# Antibody side chains on a charged face of a DsrE family protein

The binder, an antibody Fv, covered a patch of short helices, connecting loops and a stretch of strand on a DsrE family protein from Alphaproteobacteria. Acidic and basic side chains sat close together there, among small residues and exposed backbone.

Target: MHPAQDLANLPDPSLRYRVAFEITRAANDTGQVNPALDRVARFINLLGAAGVRPDPGDIVVVMHGPATPSILRDAAYETRFHQANPNSGLIAKLQQAGVAIHVCSFALANQRIERDEVAKGVTIDLAAMVTLANLQLKGWALIL

Starting design: VH: EVQLVESGGGLVQPGGSLRLSCAASGFSIRYNDMHWVRQAPGKGLEWVAAILVRSDLTYYADSVKGRFTISADTSKNTAYLQMNSLRAEDTAVYYCSREGDTVGLDVWGQGTLVTVSS VL: DIQMTQSPSSLSASVGDRVTITCRASQDIYYDAAWYQQKPGKAPKLLIYSADRLQSGVPSRFSGSRSGTDFTLTISSLQPEDFATYYCQQGRTYPDTFGQGTKVEIK

Modelled complex:
């Protein structure tokens, strides 16, 4: 098995990693951490292992579709699913790492989620498609 | 029924240490954020530190970073503030407070006075 | 760090008056603001959470609002028991920060 320095396309310290993650898929189980959110943390850890530290706001998560309940506060999640939100700790860790977490207002409306049911520090945008378009036009890379 | 009780305040010399306790009853600190907020005599409120107990993540005001350590013991339902290298400007009433899922400190203790004076 | 600039620093009003206290955030904090009342010798009490939500057990004469980075606490009809100091707070980004306070005096 080759050491990591023998692998292609390692994290590049000369790049500024401005990356948007579009997250739409729910976990298979309401008690499970959303694997797509976990993947954002893994990406940050991979950059960190190579000494790459994104600035606050450089990594953006855009939540919509069936994934939307992942960013509910615990009380709101409890009301809907009869358990605390399994993603709450991961969301806090991502935010401490400087990740900006956004959610689509149409996704909230479709699922009858009120503004005060959304987790602390999560930004409610007009629409995920506008957010993603704006970010890409400003030079953010997109990961699905 | 929901209550926070601070203890451990007192008179201490500059450079000394003190450990504050915040005992919670009527709720579990495990699923809450716990905060310390202080108020110098005749002054306004100053946020000091927070612990997101579920995540074991901690945050500090710049004025106390490196000197103060916030912690939580869920088995005792108690939060702590370890204060080292105390200075005269740390003299204040120290409040423990709870923040749930929404922005706002909805439960406060009575406060404990810390006086740093030679 | 986000600064909360609160005004006025003090005011005097009569029972029944409408009182307005304003707090400006130094950058966008969305709705992540709260308002507290503190009486002498007492701990602060939460009045308004998430910028414009009334805390349980708080009289309905208290209300909060947001316009951009400007946040307002309104007391629609001041009562004698509303003599206190009021603080705004942002909770968007650590470190959390408080406004400097507004002392409300009853004429």
């Amino acid at each position: 098995m080759h050491p990591a320095q023998d692998l292609a396309n390692l994290p590049d310290p000369s790049l500024r990693y401005r990356v948007a993650f579009e997250i739409t898929r729910a976990a298979n189980d309401t008690g499970q951490v959303n694997p797509a959110l976990d993947r954002v943390a893994r990406f940050i850890n991979l950059l960190g292992a190579a000494g790459v530290r994104p600035d606050p706001g450089d990594i953006v998560v855009v939540m919509h579709g069936p994934a939307t309940p992942s960013i509910l506060r615990d009380a709101a999640y409890e009301t809907r699913f009869h358990q605390a939100n399994p993603n709450s700790g991961l969301i806090a860790k991502l935010q401490q790492a400087g990740v900006a977490i956004h959610v689509c207002s149409f996704a909230l409306a479709n699922q009858r989620i009120e503004r005060d049911e959304v987790a602390k520090g999560v930004t409610i945008d007009l629409a995920a498609m506008v957010t993603l378009a704006n970010l890409q036009l400003k030079g953010w890379a997109l990961i699905l | 029924e929901v209550q926070l009780v601070e203890s451990g305040g007192g008179l201490v010399q500059p450079g000394g240490s003190l450990r504050l306790s915040c005992a919670a009853s009527g709720f579990s600190i495990r699923y809450n954020d716990m905060h310390w907020v202080r108020q110098a005599p005749g002054k306004g409120l100053e946020w000091v530190a927070a612990i997101l107990v579920r995540s074991d993540l901690t945050y500090y005001a710049d004025s106390v970073k490196g000197r103060f350590t916030i912690s939580a013991d869920t088995s005792k339902n108690t939060a702590y503030l370890q204060m080292n290298s105390l200075r005269a400007e740390d003299t204040a009433v120290y409040y423990c407070s709870r923040e749930g899922d929404t922005v706002g400190l909805d439960v406060w203790g009575q406060g404990t006075l810390v006086t740093v004076s030679s | 760090d986000i600064q909360m600039t609160q005004s006025p620093s003090s005011l005097s009003a009569s029972v029944g008056d409408r009182v307005t206290i304003t707090c400006r955030a130094s950058q966008d904090i969305y709705y992540d603001a709260a308002w507290y009342q503190q009486k002498p010798g007492k701990a602060p009490k939460l009045l308004i959470y998430s910028a414009d939500r009334l805390q349980s057990g708080v009289p309905s004469r208290f209300s909060g609002s947001r316009s951009g980075t400007d946040f307002t606490l309104t007391i629609s009809s001041l009562q004698p028991e509303d003599f206190a100091t009021y603080y705004c707070q942002q909770g968007r980004t650590y470190p959390d920060t408080f406004g400097q306070g507004t002392k409300v005096e009853i004429k």

All structures and binding changes here came from computational modelling, and none was measured. Numbering is sequential along each chain. Binder residues carry VH or VL, and unprefixed residues belong to the target.

## The rim and the K120 loop

The first mutant, VH S55K with VL Y31N, was predicted to be strongly deleterious. VH S55 had only grazed G89, A92 and K93, while VL Y31 had rested against R115. No reliable pose emerged, so repulsion from K93 and loss of the aromatic contact both remained possible causes.

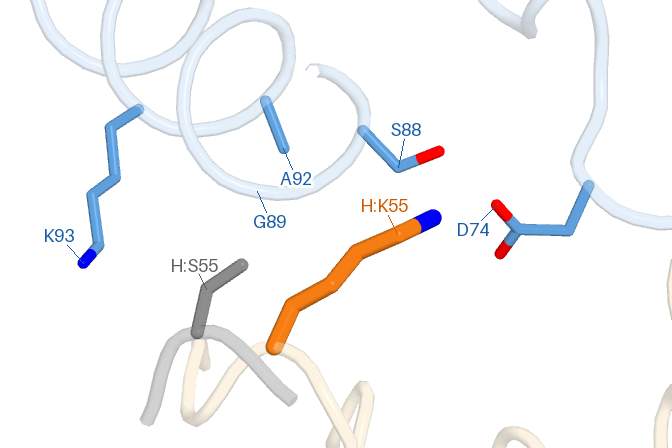
VH S55K near D74, S88, G89, A92 and K93, with the old side chain gray, the new one orange and target residues blue. Throughout, dashed lines are the polar contacts of just the one model drawn; the description keeps to bonds found in a majority of the models.

VL G91Y was predicted to be neutral and was not kept. The glycine's backbone hydrogen bond to K120 gave way to tyrosine packing on that residue. Elsewhere, contacts with R73 and R115 appeared and the VH T58 backbone bond to Q96 vanished, apparently an even trade.

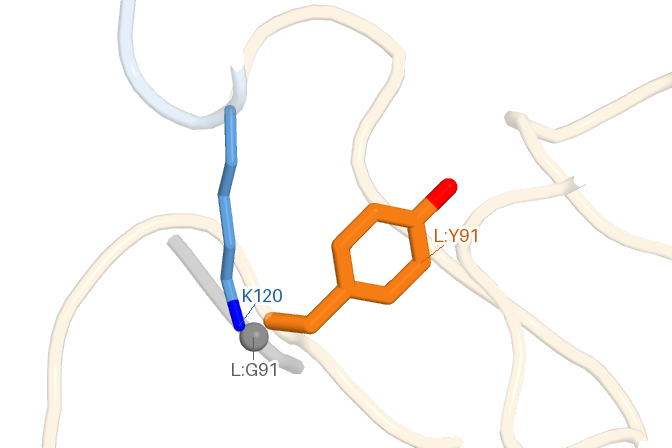
VL G91Y beside K120.

## Around D74 and R115

VH D101S plus VL R53S came out strongly deleterious in the prediction. Each original residue sat near a like charge, VH D101 by D74 and VL R53 by R115. But the aspartate also packed on R73 and D74 and bonded to the A75 backbone, and the arginine formed a salt bridge with D116. The mutant had no dependable pose, perhaps because those contacts outweighed the repulsion.

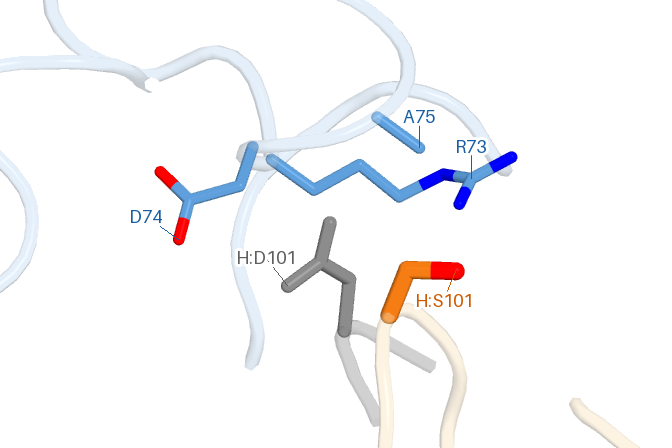
VH D101S, overlaid on the earlier pose, with R73, D74 and A75.

Pairing VH S55R with VH Y59N was also predicted to be highly deleterious. It put another positive charge near K93 and removed the ring that lay against Q96. Without a trustworthy pose, the two effects could not be separated.

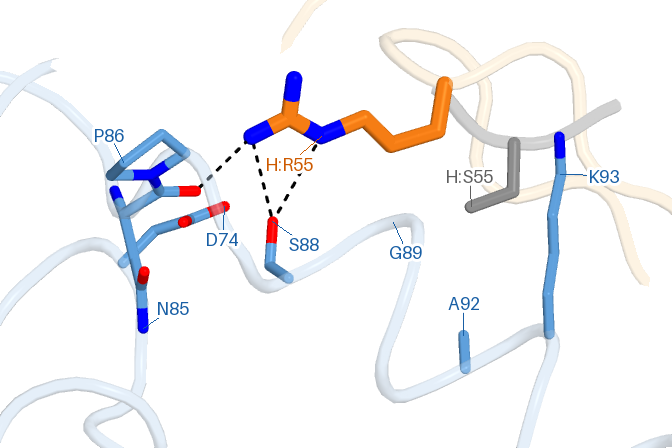
VH S55R among D74, N85, P86, S88, G89, A92 and K93.

For VL Y30N with VL R53W, the predicted effect was severely deleterious, and the placement was uncertain. VL Y30 had packed on R115 and I124. Tryptophan could not reproduce the VL R53 salt bridge to D116, a loss shared with the earlier serine mutant, though neither swap was tested alone.

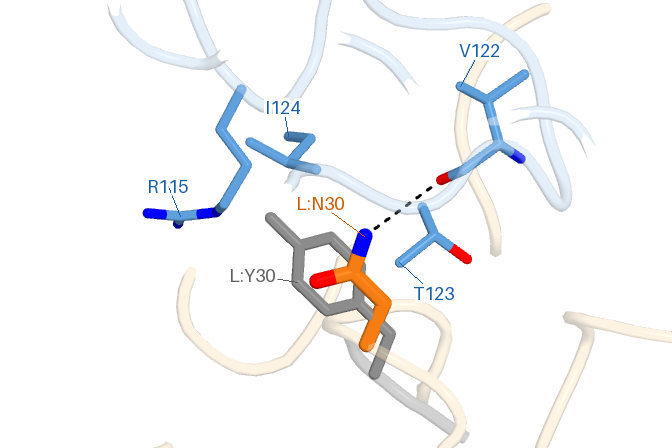
VL Y30N with R115, V122, T123 and I124.

## The strand at T123

VL R92H alone was predicted to be strongly deleterious. The arginine had packed on G121 and hydrogen-bonded to its backbone and to T123. No convincing pose survived the swap, suggesting that the shorter, mostly uncharged histidine could not span those partners.

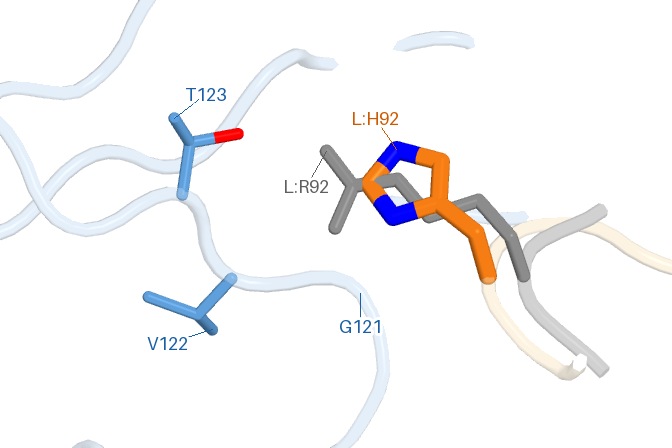
VL R92H beside G121, V122 and T123.

The model rated VL Y30F with VL D32M as heavily deleterious. Phenylalanine kept the ring used against R115 and I124 but dropped the hydroxyl, and methionine replaced an acid that only brushed G121. The pose became unreliable, which these contacts did little to explain.

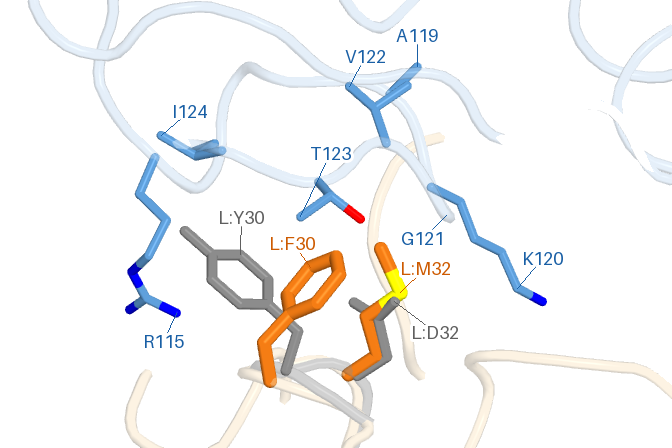
VL Y30F and VL D32M, overlaid on the earlier pose, with R115 and the stretch from A119 to I124.

## The helices and CDR-H3

VH S55G with VL S50V was predicted to be strongly deleterious. Both serines had made only glancing contact, VH S55 near G89 and VL S50 at R115. The mutant could not be placed with confidence, and the old contacts offered no clear reason.

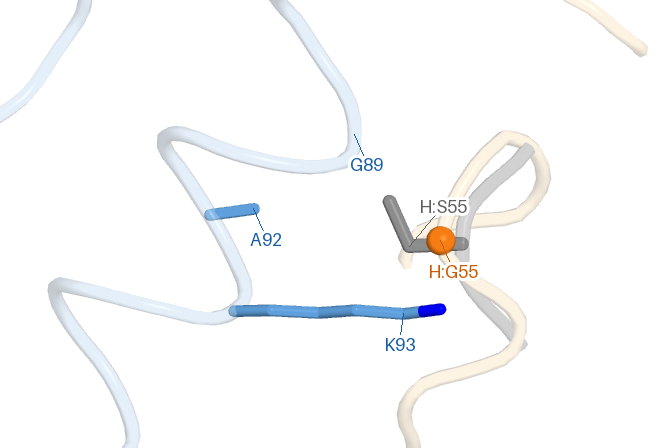
VH S55G near G89, A92 and K93.

At the same positions, VH S55T with VL S50D gave a sharply deleterious prediction too. Threonine was a conservative change, and aspartate might have complemented R115, although D116 lay next door. With no credible pose, the cause stayed open.

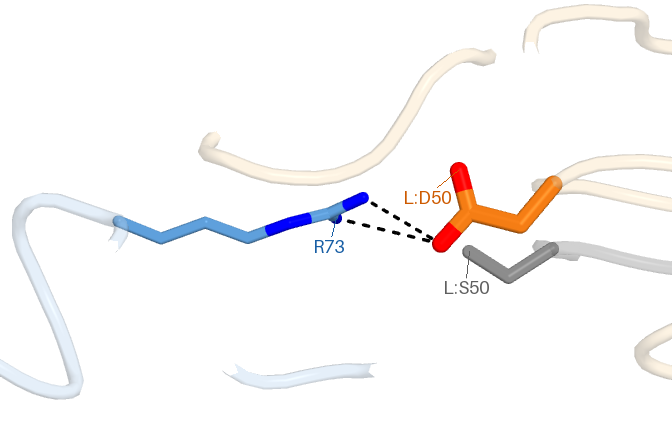
VL S50D with R73.

VH D101V and VH T102V together were predicted to be very deleterious. The aspartate's side-chain bond to the A75 backbone was no longer possible, and the threonine had lightly touched R73 and D116. No firm pose formed; plausibly, two valines suited this charged area poorly.

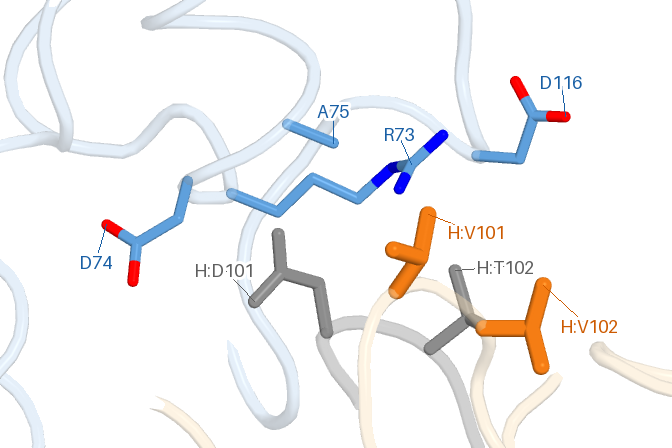
VH D101V and VH T102V, overlaid on the earlier pose, with R73, D74, A75 and D116.

## Both sides of the K120 loop

Combining VL Y30F with VL R92H was modelled as strongly deleterious, again without a reliable pose. Histidine in place of the arginine that held G121 and T123 had been enough to do that alone, so little was learned about phenylalanine.

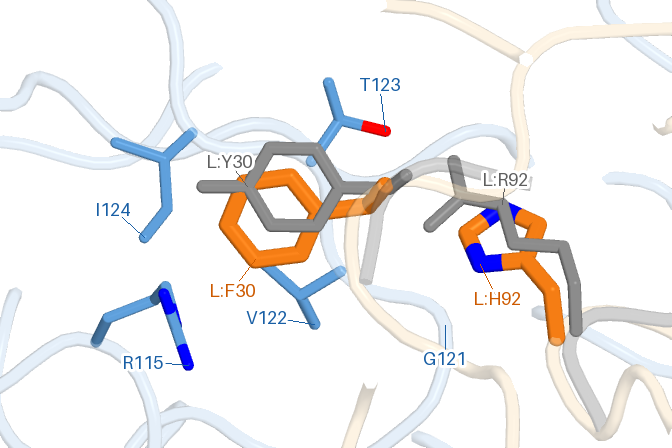
VL R92H and VL Y30F with R115, G121, V122, T123 and I124.

VH V103P was predicted to be beneficial and gave a new working design. The valine had no steady target contact, whereas proline packed on R73 and may also have stiffened CDR-H3. The gain came despite losing the VH T58 bond to Q96 and the VL Y30 contact with R115.

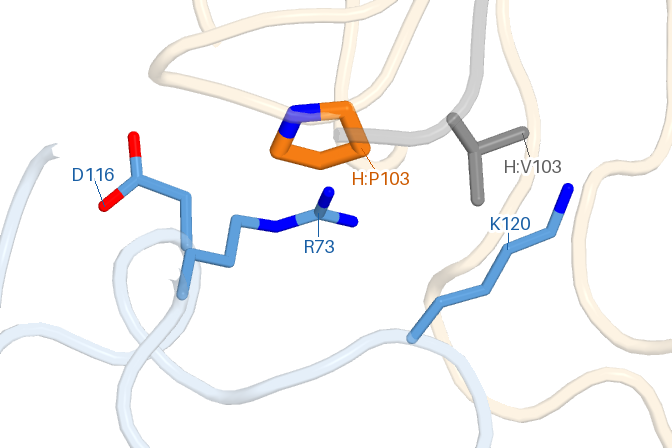
VH V103P with R73, D116 and K120.

On that background, VH Y59W with VL Y94P was predicted to be strongly deleterious. Tryptophan hardly reached Q96, where tyrosine had packed, and proline gave up the ring's contact with K120. The VH T58 bond returned but apparently could not compensate.

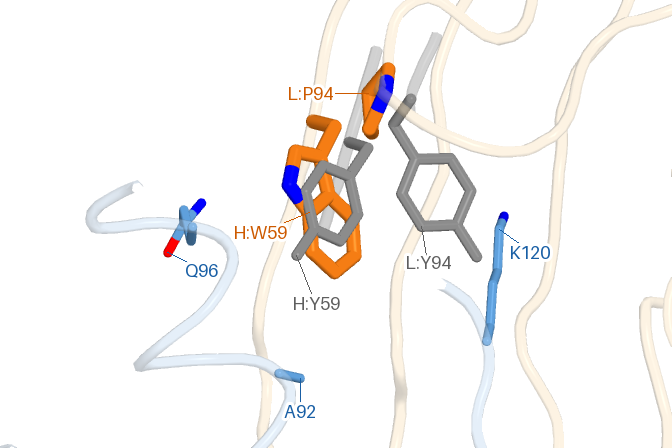
VH Y59W and VL Y94P with A92, Q96 and K120.

## CDR-H2 and the region around D116

The prediction for VH R54K with VL Y94W was neutral, leaving the working design unchanged. Lysine packed on A84 but lost the arginine's salt bridge to D74 and its bond to the N85 backbone. Tryptophan still lay against K120. Meanwhile VH E99 switched its salt bridge from K120 to R73, VH L57 left A92, and new packing on E78 and D116 may have offset the losses.

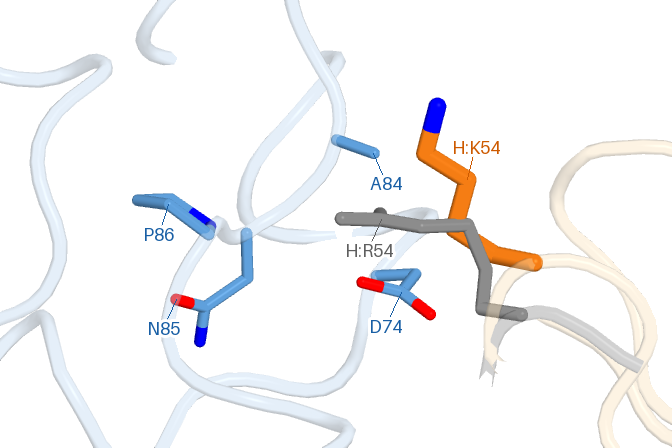
VH R54K with D74, A84, N85 and P86.

VH S55W with VH T102K was predicted to be strongly beneficial, and both joined the working design. Where serine had barely reached, tryptophan packed on P86, S88 and G89 and hydrogen-bonded to S88. Small residues like these can let a flat ring lie close. Lysine turned the threonine's light touch into packing and a salt bridge with D116. Both swaps added contacts, so neither could take sole credit.

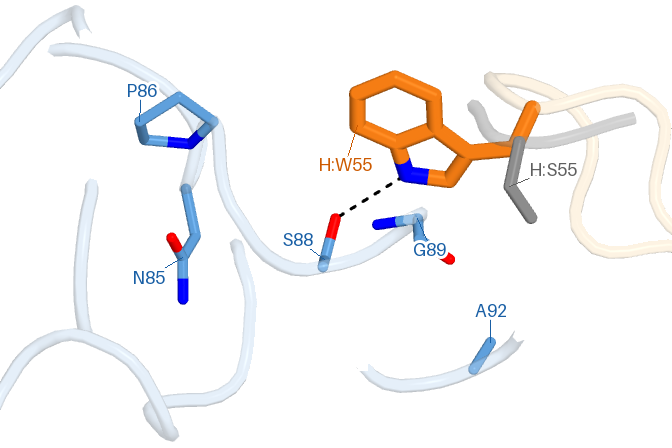
VH S55W with N85, P86, S88, G89 and A92.

VL Y30Q with VL S50N was predicted to be beneficial and was carried forward. Glutamine exchanged the tyrosine's packing on I124 for packing on T123 and a hydrogen bond to the I124 backbone. VL S50 had by then been bonding to R115 through both backbone and side chain; asparagine kept the side-chain bond and added packing on D116. Amides likely suited these polar partners, but their separate contributions were unknown.

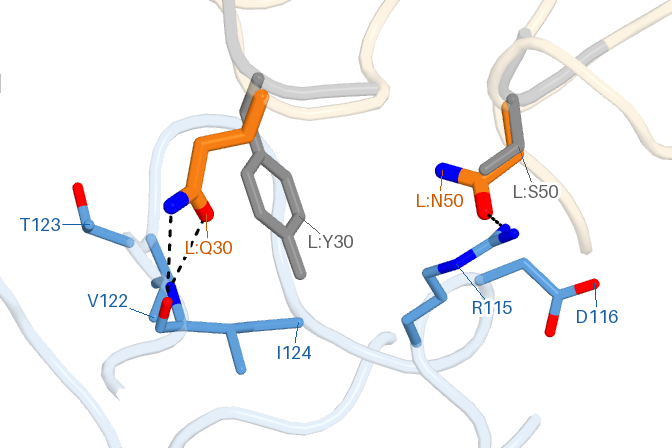
VL Y30Q and VL S50N with R115, D116, V122, T123 and I124.

## What the surface wants

This last mutant was the best overall, carrying VH S55W, T102K and V103P with VL Y30Q and S50N. Its modelled interface was confident, and it was predicted to bind far better than the start.

Final design: VH: EVQLVESGGGLVQPGGSLRLSCAASGFSIRYNDMHWVRQAPGKGLEWVAAILVRWDLTYYADSVKGRFTISADTSKNTAYLQMNSLRAEDTAVYYCSREGDKPGLDVWGQGTLVTVSS VL: DIQMTQSPSSLSASVGDRVTITCRASQDIQYDAAWYQQKPGKAPKLLIYNADRLQSGVPSRFSGSRSGTDFTLTISSLQPEDFATYYCQQGRTYPDTFGQGTKVEIK

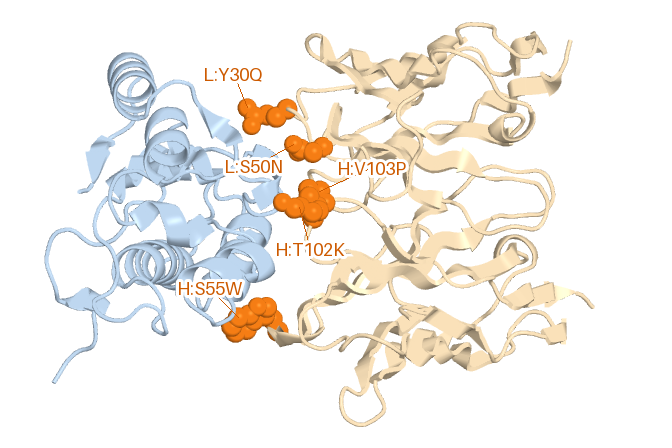
The final complex, with the target pale blue, the binder pale orange and changed side chains as orange spheres.

The predictions favored matching the target's charges locally: VH K102 and VL R53 at D116, VL D52 at R115, VH E99 and VL D96 at K120, and VH R54 at D74, though that last bridge was expendable in one mutant. Packing came from tryptophan at VH 55 over P86 to G89, proline at VH 103 against R73, tyrosine at VH 59 on Q96, and an aromatic ring at VL 94 on K120. Polar contacts came from glutamine at VL 30, asparagine at VL 50 and arginine at VL 92.

The clearest swap to avoid was VL R92H. On weaker evidence from paired swaps, the predictions also disfavored replacing VH D101, VH Y59 or VL R53, putting proline at VL 94, or placing a positive charge at VH 55 near K93.